# Minibinder mutations against a SUKH-3 immunity protein

The target is the SUKH-3 immunity protein of a toxin-antitoxin system.

Target sequence: MTDDYSPETRRALDDAGWTPGRQVDITNLRHWLESSGFKVSEAAERFLPEFVGLVFNISGTGITCARTPFEFNPYLAEGEDDRFNEWGEEIGDILTPLGELENGLFFLGITGSGEVCLVETWVASFGAGKEALENLVRGVRPVVIRK

Starting binder: STEIMKKILKVFIKFFGKRDKNNPEANRLEDLIIDEYFTQDPDADKLQELLDEYVEVVEKELAQ

All structures and binding outcomes here are computed predictions, and none is an experimental measurement.

## 1. Position 27

The variant with N to S at position 27 is a keeper, predicted to bind much better than the start. N27, in the binder's second helix, has no steady contact. S27 hydrogen-bonds to target K147, including through a backbone interaction, so the smaller side chain may fit better there. The pose also shifts, bringing binder L9 onto target F106 and binder F12 onto target W122. This becomes the current lead.

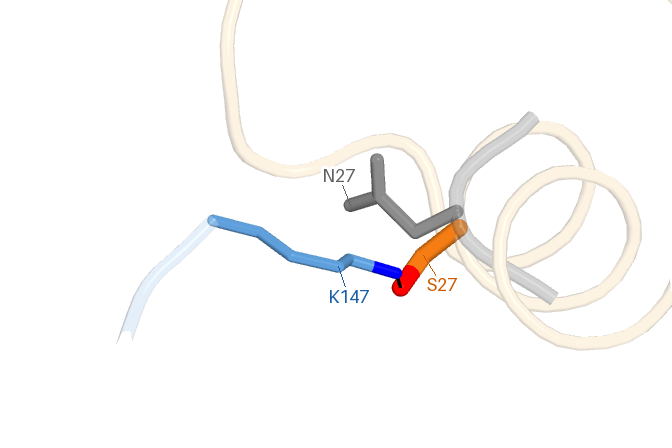
N to S at position 27 near target K147, with the old binder laid onto the new pose (old side chain gray, new orange, target residues blue). Throughout, dashed lines are the polar contacts of just the one model drawn; the discussion ignores those that don't recur across predictions.

## 2. Positions 31 and 34

Predicted binding after D to M at position 31 and I to L at position 34 is much weaker than the current lead's. In the second helix, D31's salt bridge with target K147 gives way to methionine packing on target V144. L34 still rests on target W122, but the pose moves. Losing the charge pair is a plausible cause, though the two mutations can't be separated.

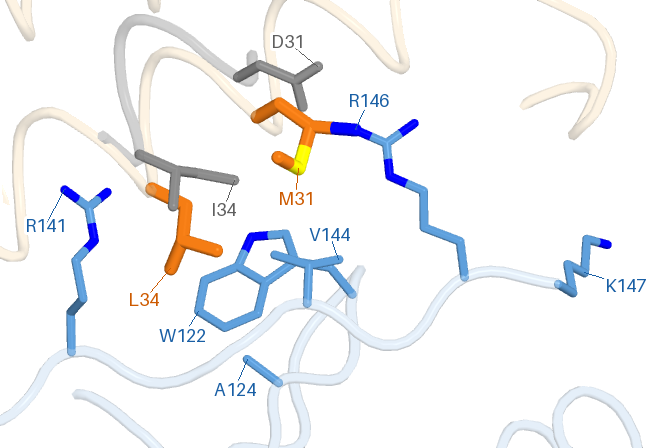
D to M at position 31 and I to L at position 34, with target W122, V144 and K147.

## 3. Positions 27 and 35

After S to N at position 27 and D to A at position 35, the binder is expected to hold on far more loosely than the current lead. No reliable pose emerges. The reversal undoes the earlier gain at target K147, while alanine removes the charge that pairs binder D35 with target R141. The reversal alone could explain much of the loss.

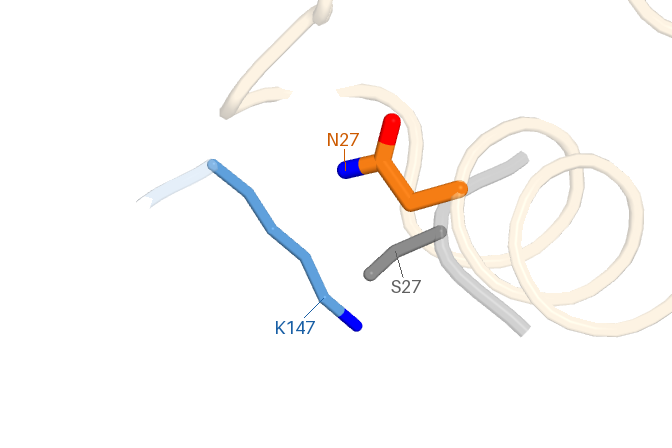
S to N at position 27, beside target K147.

## 4. Positions 2 and 17

The variant with T to K at position 2 and G to E at position 17 is predicted to bind better, so it becomes the current lead. Both sit in the first helix, and position 2 has no steady contact before or after. G17 only grazes target T121, whereas E17 packs against it and forms a salt bridge with target R83. That may outweigh the nearby negative charge of target E120, although neither mutation is tested alone.

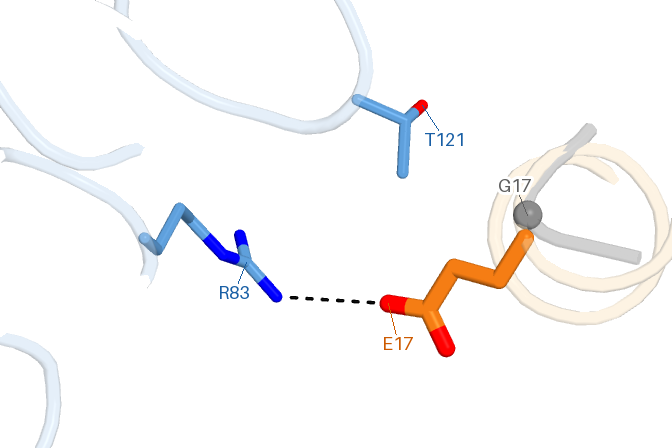
G to E at position 17, with target R83 and T121.

## 5. Positions 31 and 40

Modelled binding after D to R at position 31 and Q to V at position 40 is much weaker, and the binder's placement becomes uncertain. Arginine puts a positive charge where D31 pairs with target K147. In the loop after the second helix, valine lacks the amide that lets Q40 hydrogen-bond to the backbone of target G62. Either could be responsible.

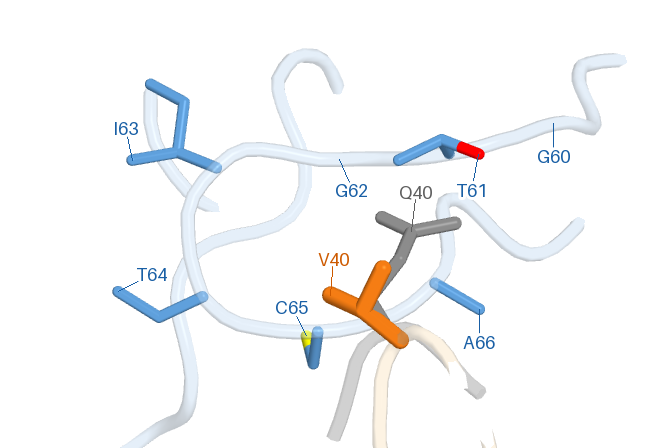
Q to V at position 40, beside target residues G60 to A66.

## 6. Position 13

After I to H at position 13, the predicted grip is looser than the current lead's. I13, in the first helix, lies against target E120. Histidine keeps that contact, adds packing on target F106 and hydrogen-bonds to target W122. These extra contacts don't explain the loss.

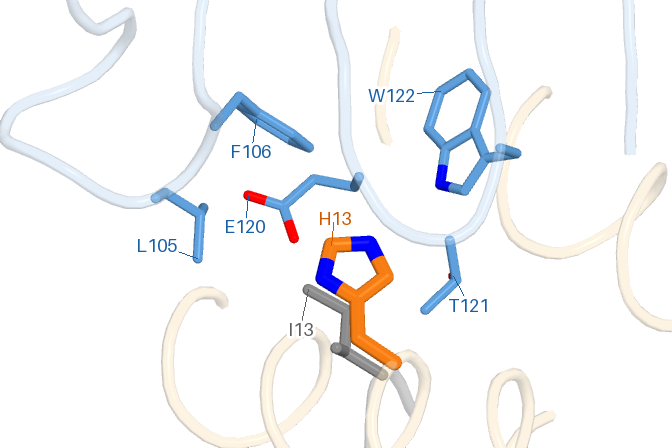
I to H at position 13, with target F106, E120 and W122.

## 7. Positions 16 and 17

The variant with F to L at position 16 and E to D at position 17 is dropped, with worse predicted binding. In the first helix, F16 covers target T121, W122 and K147, while leucine reaches only T121. D17 keeps the negative charge but loses the salt bridge to target R83. Both replacements may simply be too short.

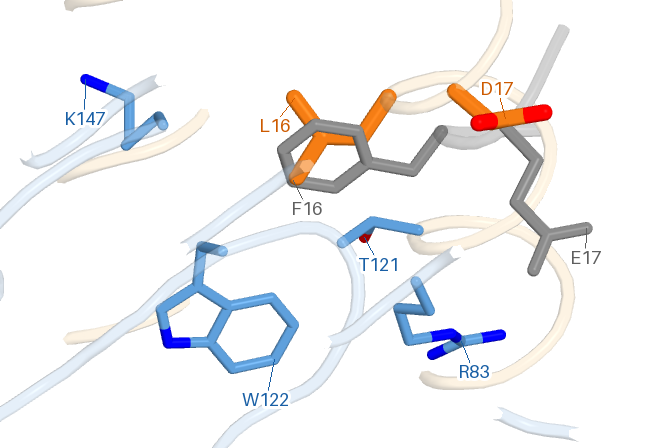
F to L at position 16 and E to D at position 17, with target R83, T121, W122 and K147.

## 8. Positions 34 and 35

Computed binding after I to D at position 34 and D to S at position 35 is much weaker, with no trustworthy pose. In the current lead, I34 packs against target W122, while D35 now only brushes target R141. A carboxylate is a poor substitute for hydrophobic packing on tryptophan, which makes position 34 the likelier culprit.

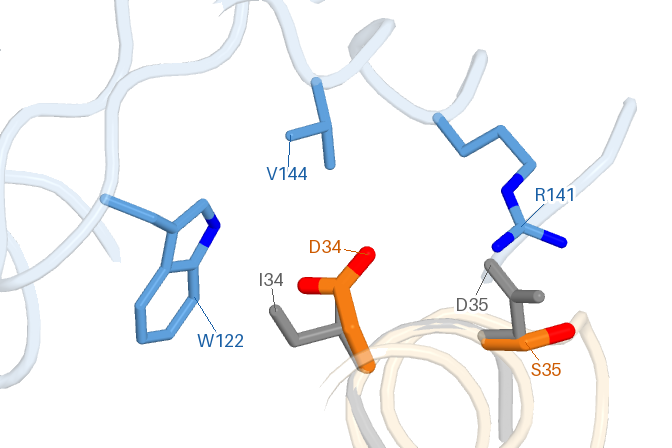
I to D at position 34 and D to S at position 35, laid onto the earlier design's pose, with target W122, R141 and V144.

## 9. Positions 13 and 38

After I to H at position 13 and F to L at position 38, the binder is predicted to hold on far more loosely. Binder F38, just past the second helix, fills a hydrophobic patch of target F106, L118, W122 and P142. Of these, leucine keeps only P142, and it picks up target R141. H13 trades target E120 for a hydrogen bond to target T121. Histidine already costs something alone, and losing the phenyl ring probably adds to that.

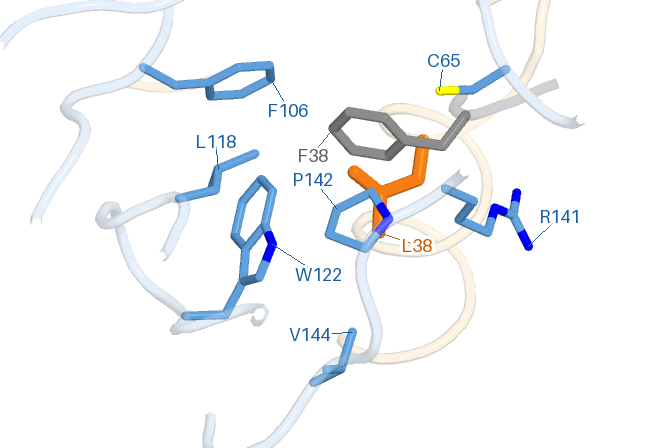
F to L at position 38, with target F106, L118, W122, R141 and P142.

## 10. Positions 17 and 39

The variant with E to T at position 17 and T to V at position 39 is set aside, as it is expected to bind much worse. T17 still touches target T121 but has no charge to pair with target R83. Binder T39 makes a backbone-to-backbone hydrogen bond with target A66, whereas V39 only skims that loop. Valine has the same backbone groups, so it presumably changes how the binder's loop sits.

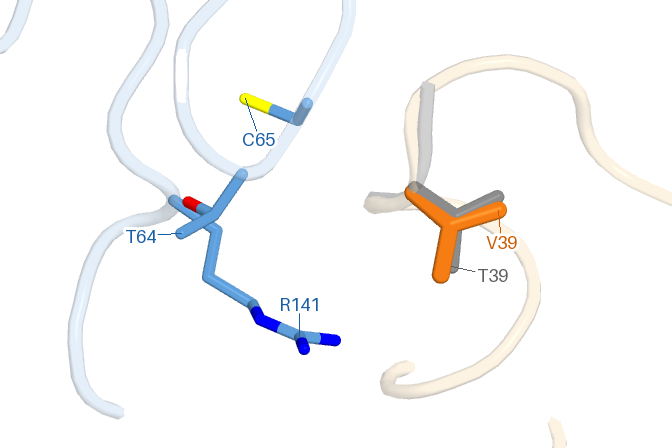
T to V at position 39, with target T64, C65 and R141.

## 11. Position 37

Predicted binding after Y to R at position 37 is much weaker. Y37, at the end of the second helix, hydrogen-bonds to target E102 and packs against both E102 and F106. Arginine forms a salt bridge with E102 but loses the packing, and binder E17 separates from target R83. A charge pair apparently can't replace the aromatic ring here.

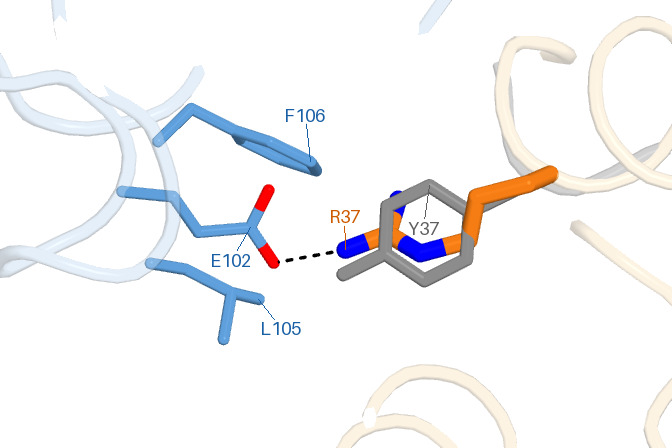
Y to R at position 37, with target E102, L105 and F106.

## 12. Position 35

After D to Q at position 35, the modelled grip is about as tight as the current lead's. D35 has only marginal contact with target R141, and Q35 has no steady partner, so the charge seems dispensable in this pose. The current lead keeps D35.

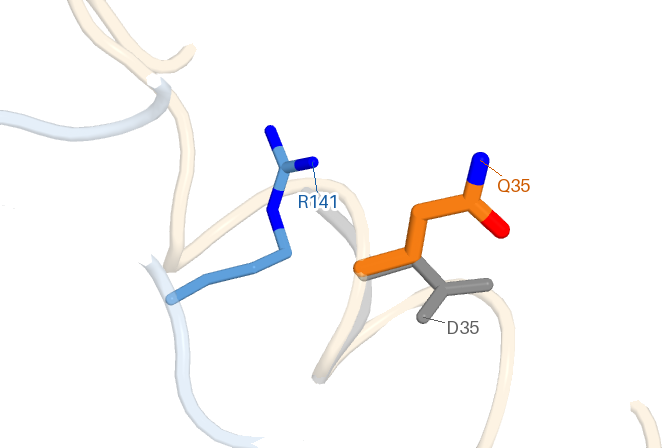
D to Q at position 35, near target R141.

## 13. Positions 16 and 34

The variant with F to Y at position 16 and I to V at position 34 is dropped, with much worse predicted binding. Y16 keeps target T121 but loses W122 and K147, and the shorter V34 hardly reaches W122. Binder S27 and E30 also lose interactions with target K147. Both mutations look conservative, yet both thin the packing around the same tryptophan, which may explain the cost.

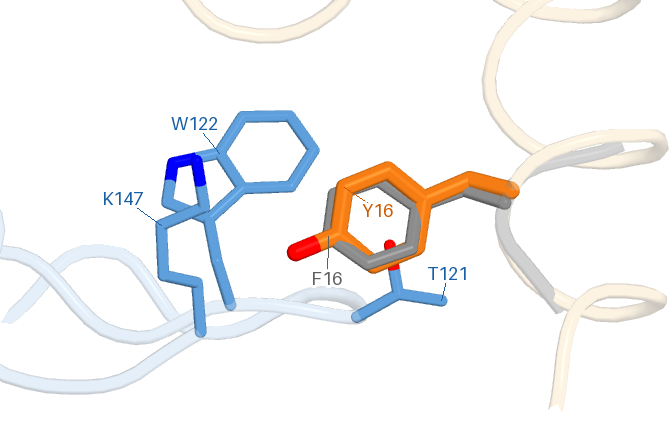
F to Y at position 16, with target T121, W122 and K147.

## 14. Positions 9 and 21

Computed binding after L to W at position 9 and K to T at position 21 is much weaker. In the first helix, W9 keeps leucine's contacts with target L105 and F106 and adds W122. However, binder F12 loses W122 and binder E17 loses target R83, suggesting that the bulk displaces the helix. In the loop between the helices, T21 also gives up K21's salt bridge with target E90, so the cause may be shared.

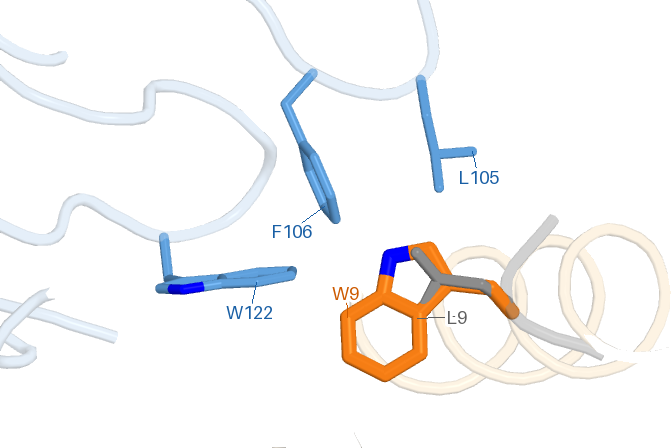
L to W at position 9, with target L105, F106 and W122.

## 15. Positions 34 and 39

After I to F at position 34 and T to Y at position 39, the binder is expected to hold on far more loosely. F34 spreads from target W122 onto A124, R141 and V144, and Y39 preserves the backbone bond to target A66. Meanwhile, binder F16 loses target W122 and K147, and binder E17 loses target T121. The added bulk may gain local contact at the first helix's expense.

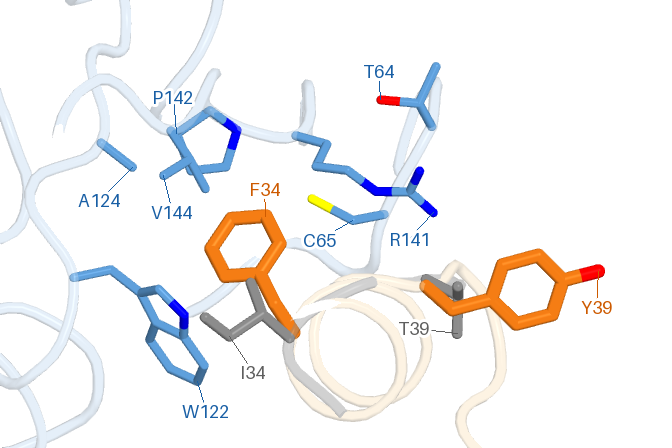
I to F at position 34 and T to Y at position 39, with target C65, W122, R141 and V144.

## 16. Positions 27 and 34

The variant with S to G at position 27 and I to K at position 34 is discarded, with much worse predicted binding and no dependable pose. Glycine removes the hydroxyl beside target K147 and tends to loosen helices. Lysine brings a charge to the hydrophobic contact with target W122. Either could unsettle the second helix.

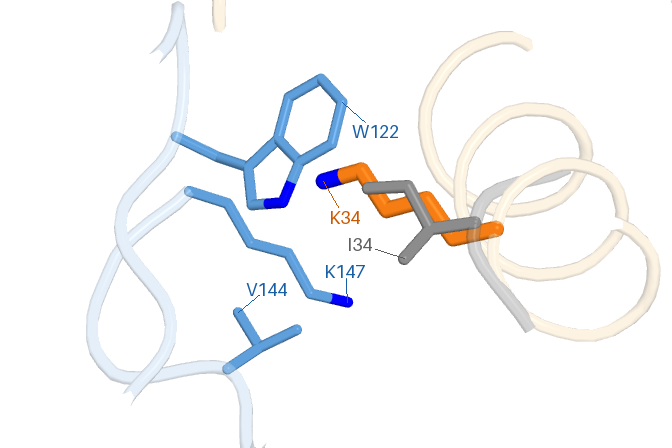
I to K at position 34, with target W122, V144 and K147.

## 17. Positions 27 and 37

Modelled binding after S to Q at position 27 and Y to N at position 37 is much weaker. Q27 retains only the backbone hydrogen bond with target K147. N37 makes just glancing contact with target E102 and F106, which tyrosine covers well. This fits a preference for serine at 27 and a ring at 37, without showing which matters more.

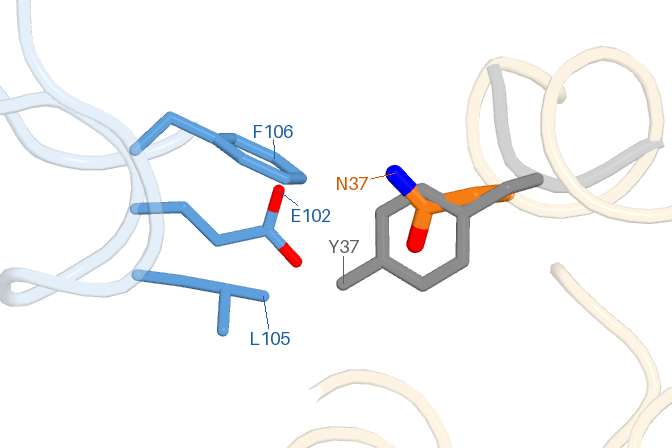
Y to N at position 37, with target E102, L105 and F106.

## 18. Positions 9 and 13

After L to I at position 9 and I to R at position 13, the binder is predicted to hold on more tightly, and both mutations are kept. I9 preserves the packing on target L105 and F106. R13 turns plain contact with target E120 into a salt bridge and packs on target T121, despite the like charge of target R83 nearby. Binder M5 settles onto target L105, F106 and W122, while binder F16 leaves W122 and K147. Arginine offers E120 a dependable positive charge that isoleucine and histidine don't, but the gain belongs to the pair of mutations.

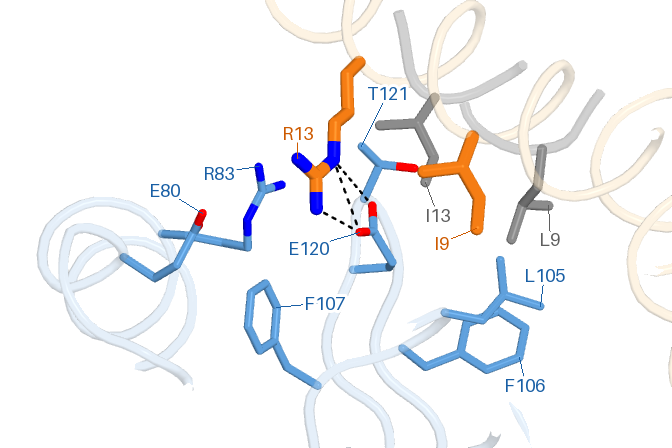
L to I at position 9 and I to R at position 13, with the old binder laid onto the new pose and target R83, L105, F106 and E120.

## What this target wants from a binder

The best design comes from variant 18 and is predicted to bind far better than the start, with a confidently modelled interface. It carries K2, I9, R13, E17 and S27.

Final binder: SKEIMKKIIKVFRKFFEKRDKNNPEASRLEDLIIDEYFTQDPDADKLQELLDEYVEVVEKELAQ

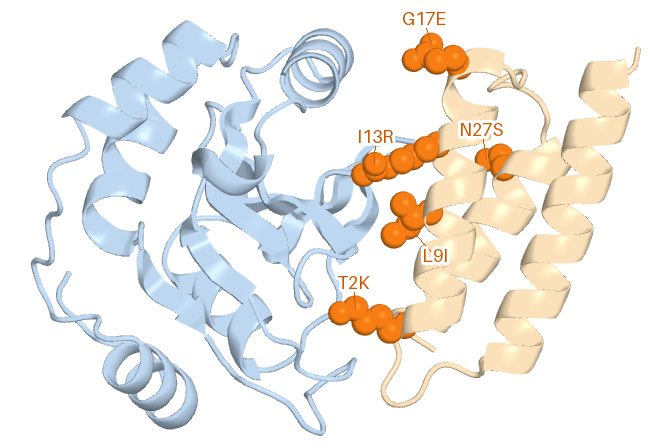
The whole final complex, with the target pale blue, the binder pale orange and side chains that differ from the start as orange spheres.

The predictions favor well-fitted hydrophobic packing on target L105, F106, L118 and W122. Binder M5, I9 and F12 supply it from the first helix, with F16 alongside on target W87 and T121. Binder I34, Y37 and F38 supply the rest. Position 34 appears to suit isoleucine, and positions 16, 37 and 38 their original aromatic rings.

Around that core, the predictions favor matched polar partners. Binder S27, E30 and D31 engage target K147, and binder R13 pairs with target E120. Binder K2 and Y37 hydrogen-bond to target E102, while binder T39 and Q40 hold the target backbone at A66 and G62. Glutamate is favored at 17, although its salt bridge to target R83 is absent from the final model. Position 35 tolerates glutamine.

They argue against charge at 34, loss of the acid at 31, histidine at 13, arginine at 37, and extra bulk at 9 or 34. Many of these changes are tested only in pairs, so their individual effects remain inferences.